The target is an RNA polymerase alpha subunit C-terminal domain-containing protein from Actinomadura litoris.

Target sequence: MATTRTLQPGDPIALLNLSPRAYNALMREGIRTIGDLAACDAFDLLDIRNFGTKSLDDVHTALIQHGLALKNGAGPA

Starting nanobody (VHH), numbered sequentially along the chain: QVQLQESGGGLVQAGGSLRLSCAVSGITISRSYLYWYRQAPGKQRELVAIIGSSGRTDYADSAKGRFTISRDNTKNTVYLQMDNLKPEDTAVYYCNALFGYVFYWGQGTQVTVSS

This is the structural model for those sequences.
Amino acid sequence: MATTRTLQPGDPIALLNLSPRAYNALMREGIRTIGDLAACDAFDLLDIRNFGTKSLDDVHTALIQHGLALKNGAGPA
Amino acid sequence: QVQLQESGGGLVQAGGSLRLSCAVSGITISRSYLYWYRQAPGKQRELVAIIGSSGRTDYADSAKGRFTISRDNTKNTVYLQMDNLKPEDTAVYYCNALFGYVFYWGQGTQVTVSS
């Protein structure tokens, strides 16, 4: 049994352990689940108030750790 | 196979300029978001610049007004123009592409800015 599992679209973004700034900005915008986040591209996120390149890097780092990416990573064929 | 190869780094005096290139093969960058990161010795990696498929750009506060990310889709290459360089810009610079839920990284190019 692994302590980390593949995140599902319905899982909360809290599981990504983002910085408070990134987490609060996403939650304020209604981006609450992995599925919500995966539907965004990087500039959808960068348009969020108080969400800049540092917050984007937090999201990228967390998603990479789980084998995931934002929409502009070219989804399934 | 996907490869990203940075070039254009080197030693430069403070106030000088460098242009980094990242040649990409194995994927078409026109539909990808492209990134420049840097990592100084003993520090965490830092996102410096991003360019989207539409050509929209954004920058870290430390780079705004001095760095310009651009790309040439016909050459499948992304660039970072770095002007008014400072000693604190000294780092290994990496290009990075997000494609197919995978981040692809280059090997990095060293930029050293002397005072």

All structures and binding outcomes here come from computation, and none has been measured.

The first mutant, G100L in the nanobody's CDR3, leaves predicted affinity about the same. In the parent sequence, G100 forms a backbone-to-backbone hydrogen bond with target G73. Such a bond needs no particular side chain, which may be why leucine is tolerated, but the mutant's placement is too uncertain to tell whether it survives.

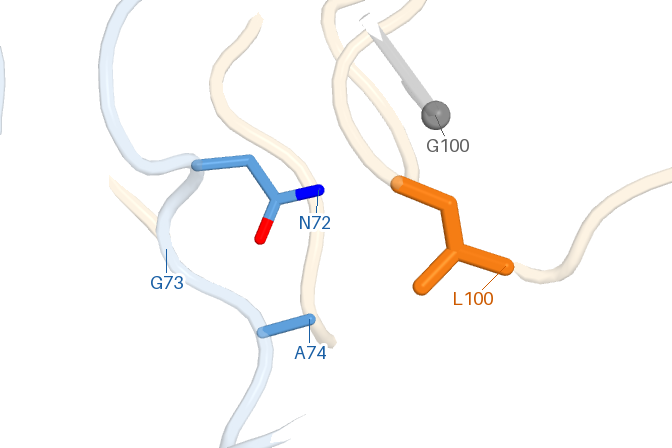
G100L beside target N72, G73 and A74, with the old side chain in gray, the new one in orange and the target's residues in blue. Each close-up shows one of several predicted models, with close polar atoms joined by dashes; a bond that most other predictions lack is treated as absent in the text.

Together, R56H in CDR2 and G100A in CDR3 are predicted to weaken binding. The parent's R56 rests against target F43 and forms a salt bridge with target D47, while G100 bonds to the target backbone. Histidine is shorter than arginine and mostly uncharged, so loss of the salt bridge is a plausible cause. The mutant has no reliable pose, however, and the two replacements are not separated.

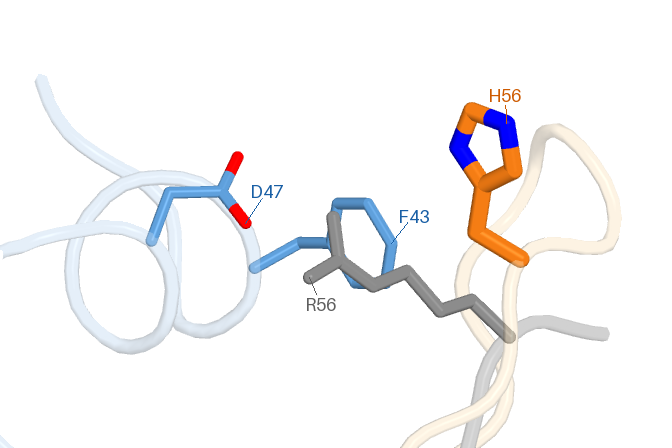
R56H with target F43 and D47.

With F99V in CDR3, the modelled interaction is essentially unchanged. F99 lies against target A74, whereas the smaller valine only grazes target N72. Nanobody R31 gains a backbone-to-backbone hydrogen bond with A74, which may offset the lost packing. The parent sequence is kept.

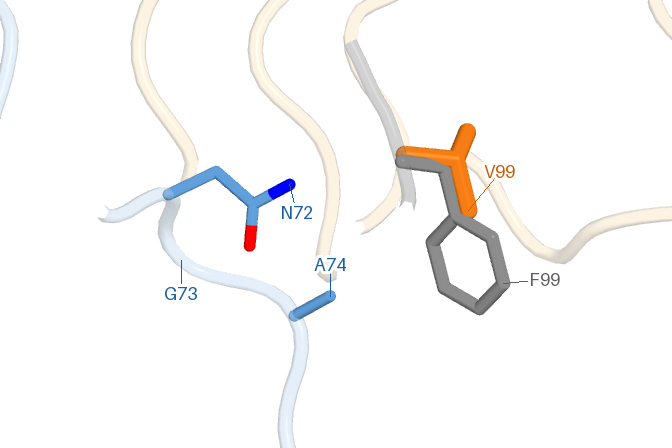
F99V with target N72, G73 and A74.

G100N also makes no appreciable difference to predicted affinity. It puts a polar amide where glycine bonds to the backbone of target G73, and the new contacts cannot be assigned with confidence. Neither leucine nor asparagine matters much here, which suggests that this parent makes little use of a side chain at position 100.

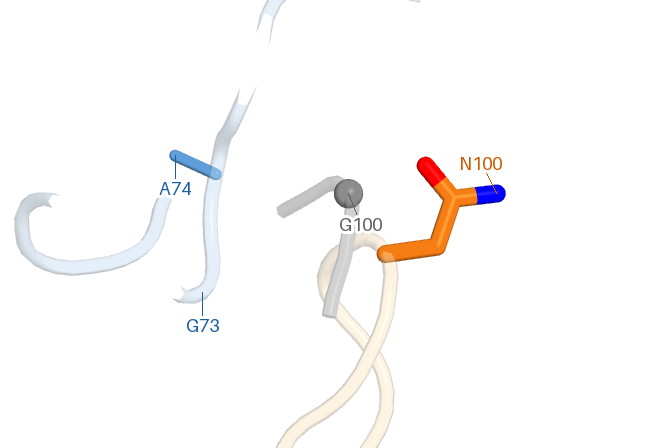
G100N with target G73 and A74.

Combining Y33K in CDR1 with Y101H in CDR3 is predicted to destabilize the complex. Y33 hydrogen-bonds to target D41 and lies against D41, A42, F43 and N72, while Y101 touches target A69. Lysine could in principle pair with D41, but no dependable pose emerges to support that, and either replacement could be responsible.

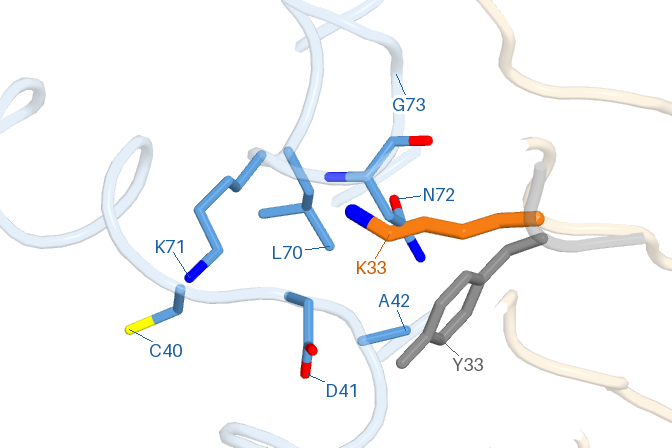
Y33K, with the mutant laid onto the parent's pose, near target D41, A42 and N72.

Predicted affinity decreases with T57I in CDR2. The threonine makes only glancing contact with target F43, and isoleucine exchanges its hydroxyl for more hydrocarbon. The mutant's binding position is uncertain, and so slight an original contact does not explain the loss.

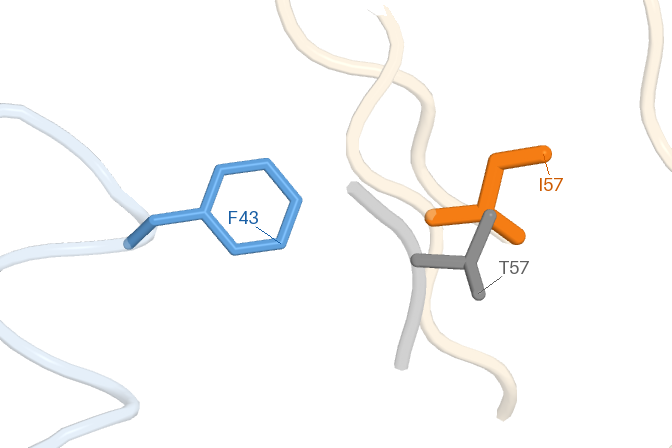
T57I with target F43.

When Y33N in CDR1 is paired with L98G in CDR3, the modelled interaction gets stronger. N33 keeps the hydrogen bond to target D41 but gives up the tyrosine ring's broad packing. L98 lies against target A69, N72 and G73, whereas glycine just brushes N72. Nanobody Y37 also loses its hydrogen bond to target D57.

These losses do not account for the gain. One possibility is that removing bulk lets the target's C-terminal loop, which runs from A69 to A77, settle more comfortably against the nanobody. Neither replacement can be credited alone, and both are carried into the new parent sequence.

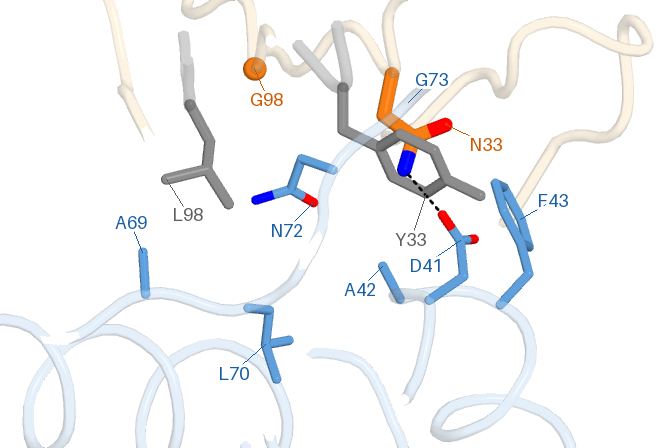
Y33N and L98G with target D41, A42, F43, A69, N72 and G73.

The mutant carrying N33S and F99I shows a large decrease in predicted affinity. In the current parent, N33 hydrogen-bonds to target D41 and F99 sits against target G75 and P76. Serine may be too short to reach D41, and branched isoleucine may fit the loop less well than a flat ring. Valine at 99 is tolerated in the starting design, which points tentatively toward N33S, but the background differs and this mutant cannot be placed reliably.

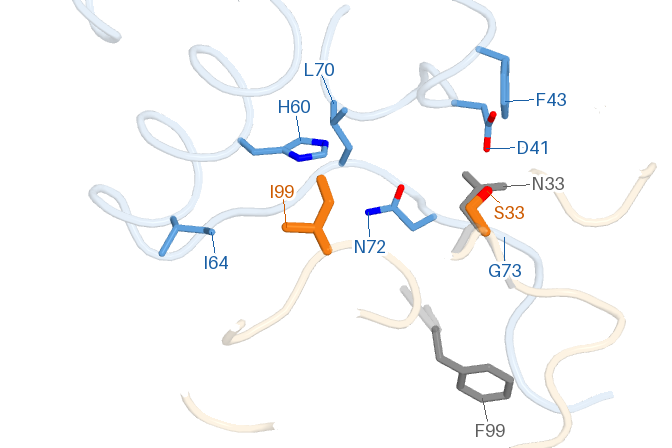
N33S and F99I, with the mutant laid onto the parent's pose, near target D41, F43, N72 and G73.

G52Y in CDR2 is predicted to destabilize the complex severely. G52 sits at the very edge of contact with target F43, and the tyrosine mutant finds no well-defined pose. There may be too little room for a large side chain, or the CDR2 loop may depend on a backbone shape that glycine allows.

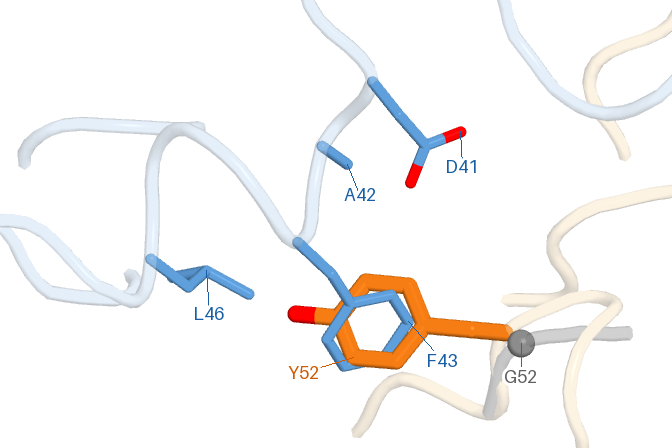
G52Y, with the mutant laid onto the parent's pose, near target A42, F43 and L46.

The modelled interaction gets weaker with D58L, also in CDR2. D58 lies against target L46, so leucine might seem a natural hydrophobic partner, but the mutant's arrangement on the target is unresolved. The aspartate may contribute through its polarity or by shaping CDR2, which its contact with L46 does not reveal.

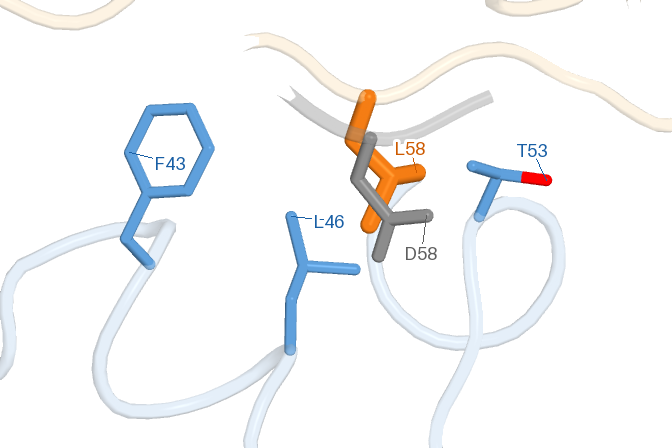
D58L with target F43, L46 and T53.

N33D with I50Y is predicted to weaken binding greatly. N33 donates a hydrogen bond to target D41, and aspartate would put a second negative charge there instead. I50, in CDR2, makes hydrophobic contact with target F43, where tyrosine could be too bulky. Both explanations are inferences, since the replacements come together and give no trustworthy pose.

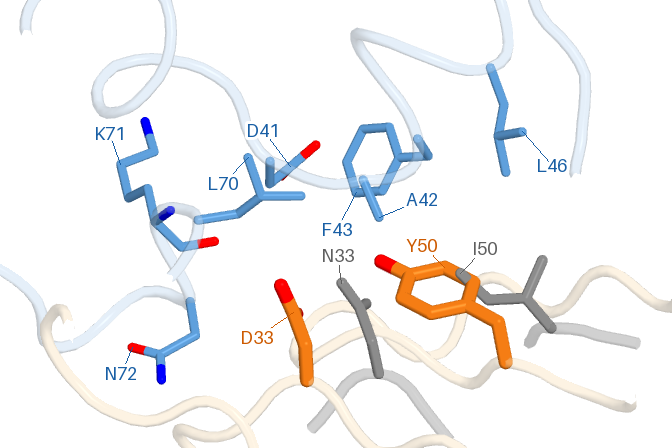
N33D and I50Y with target D41, F43, L46 and N72.

Predicted affinity also decreases sharply for Y35Q in CDR1 combined with I50F. The parent's Y35 rests on target H60 and I50 on target F43, while the mutant's contacts are uncertain. Glutamine removes an aromatic surface, and phenylalanine adds one in place of a compact side chain. Both mutants with a ring at 50 fare badly, which is consistent with crowding, although each carries a second replacement.

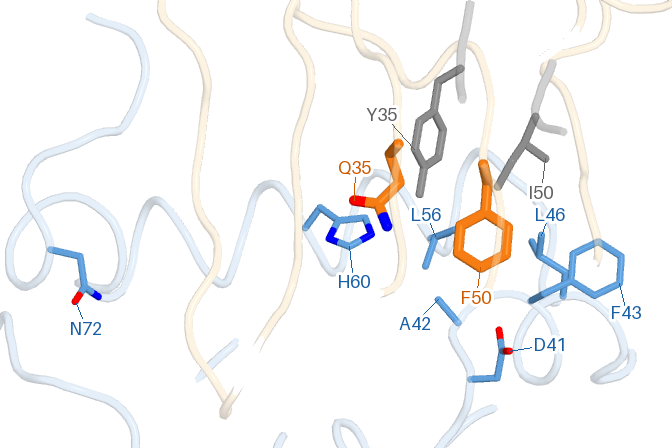
Y35Q and I50F with target F43, L46 and H60.

G100D is predicted to stabilize the complex. In this parent, G100 forms a backbone-to-backbone hydrogen bond with target N72, but the aspartate holds no consistent contact with the target. Elsewhere, nanobody N33 gains packing against N72, and Y101 against target A38. The benefit may therefore be indirect, through the shape of CDR3. Leucine and asparagine are tested only in the starting design, so the comparison does not establish a need for negative charge. D100 joins the parent sequence.

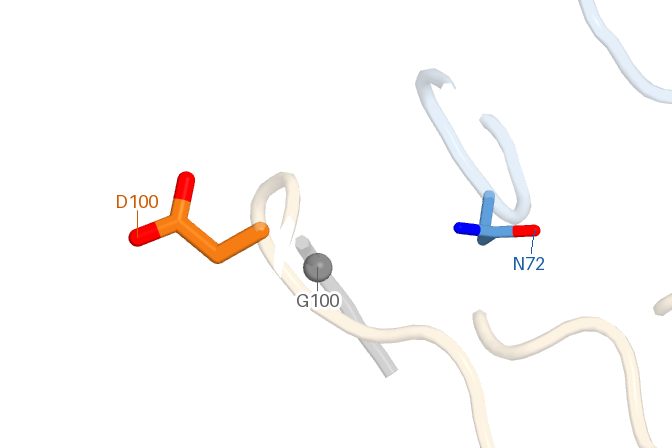
G100D with target N72.

With F103S in CDR3, predicted affinity increases by a large margin. F103 lies against target H60 and I64, on a helix, and against A69. Serine instead meets A74 and G75 in the target's C-terminal loop and hydrogen-bonds to the backbone of G75. Nanobody N33 gains a hydrogen bond to the backbone of target N72. Y35 trades its earlier N72 hydrogen bond for one to that residue's backbone, and also gains contact with target G73.

A reasonable inference is that removing the ring lets the loop lie closely along the nanobody. A stretch rich in glycine and alanine offers little side-chain surface but plenty of accessible backbone, which suits a small polar partner. This mutant becomes the parent sequence.

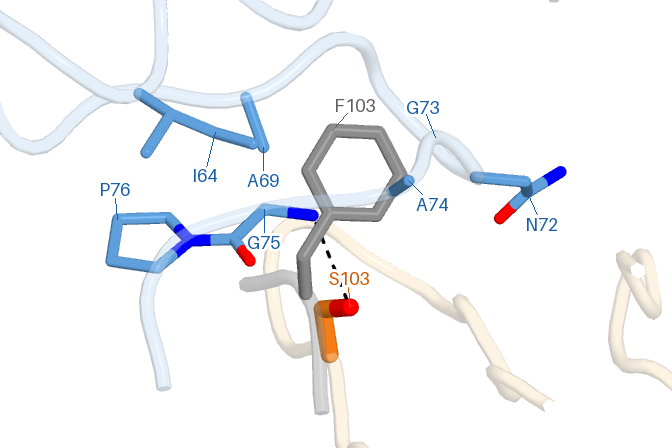
F103S with target I64, A69, N72, G73, A74 and G75.

The modelled interaction gets much weaker with G52R. Where glycine hardly reaches target F43, arginine lies against it and hydrogen-bonds to its backbone, while nanobody D58 loses contact with target T53. The added contacts bring no net benefit. As with tyrosine, a large side chain at 52 probably disturbs the fit or shape of CDR2.

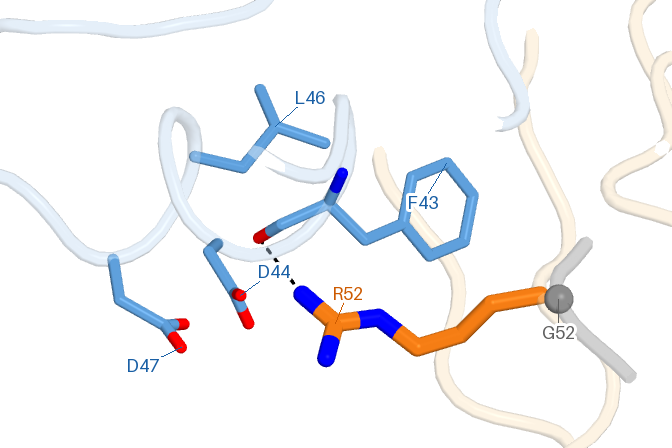
G52R with target F43, D44, L46 and D47.

R56S is predicted to weaken binding substantially. Serine still touches target F43, but the salt bridge to target D47 is gone and the nanobody shifts. Its Y37 gains packing against target H60, while N33 and Y35 lose their hydrogen bonds to the backbone of target N72, and Y35 leaves G73. This single replacement suggests that the arginine anchors the orientation of the whole interface, in line with the earlier histidine mutant.

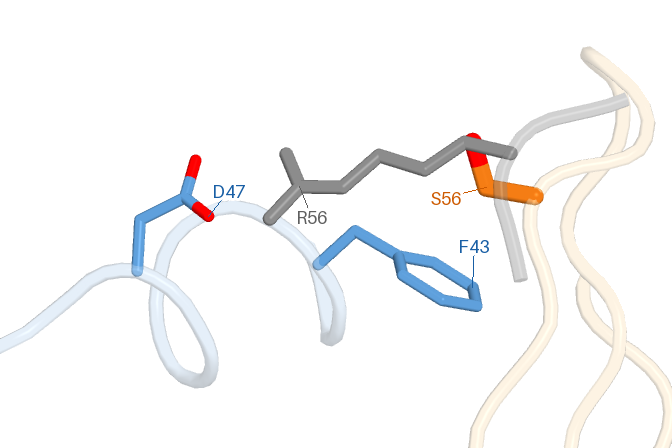
R56S with target F43 and D47.

Introducing N33Y and S103M together causes a steep decrease in predicted affinity. The restored tyrosine keeps the hydrogen bond to target D41 and spreads over D41, A42, F43, N72 and G73, but loses the bond to the N72 backbone. Methionine gives up serine's contacts with target A74 and G75 and only skims H60, I64 and N72. Nanobody Y35 loses its hold on N72 and G73, and Y37 on A74. Added bulk appears to displace the target's loop, though the share of each replacement is unknown.

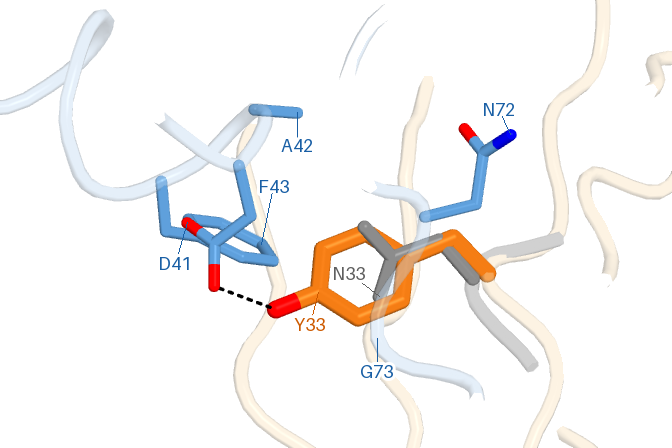
N33Y with target D41, A42, F43, N72 and G73.

I51F in CDR2 is predicted to destabilize the complex. I51 has only marginal contact with target F43, and phenylalanine makes no lasting contact with the target. This position usually points into the nanobody's own core, so the larger ring may disturb the support for CDR2, but the interface contacts do not settle the cause.

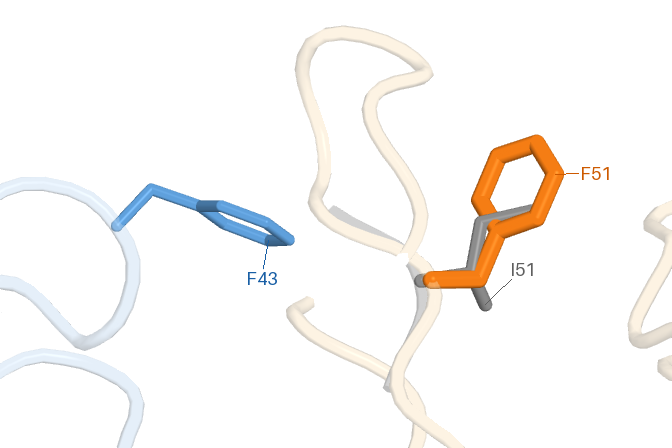
I51F with target F43.

The best design overall carries Y33N, L98G, G100D and F103S. It is predicted to bind much more strongly than the starting nanobody, and its interface is modelled with confidence.

Final sequence: QVQLQESGGGLVQAGGSLRLSCAVSGITISRSNLYWYRQAPGKQRELVAIIGSSGRTDYADSAKGRFTISRDNTKNTVYLQMDNLKPEDTAVYYCNAGFDYVSYWGQGTQVTVSS

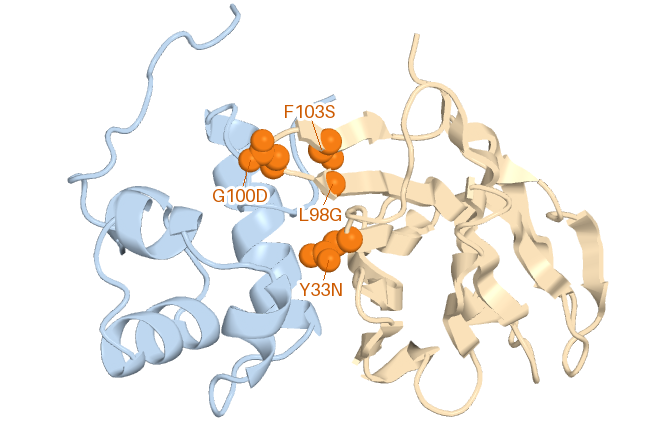
The whole final complex, with the target in pale blue, the nanobody in pale orange and the side chains that differ from the start as orange spheres.

The predictions favor a binder that holds the target's helices while leaving room for its C-terminal loop. On the helical side, nanobody R56 supplies a long, positively charged side chain for target D47 and joins the compact, hydrophobic I50 against target F43. The tyrosines at 35 and 37 meet target H60. Framework L47 lies against target T53, L56 and D57, and nanobody D58 and Y59 add packing and a backbone hydrogen bond, respectively, at T53.

Along the loop, the predictions favor small residues and hydrogen bonds to the target's backbone. Asparagine at 33, introduced together with glycine at 98, links target D41 to the N72 backbone, which Y35 also binds. Serine at 103 gives the clearest single gain and, with framework W105, bonds to the backbone of target G75. Aspartate at 100 is favored, although its hydrogen bond to target N72 in the final model comes from its backbone. Y101 lies against target A38, L70 and K71.

The predictions disfavor large side chains at 52, shortening R56 and losing its charge, and the hydrophobic replacements I51F, T57I and D58L. With less certainty, because they appear only in double mutants, they also disfavor aromatic rings at 50, serine or aspartate at 33, and a return of bulk at 33 and 103. Against this target, extra contact surface appears to matter less than keeping the salt bridge and the loop's backbone hydrogen bonds in place.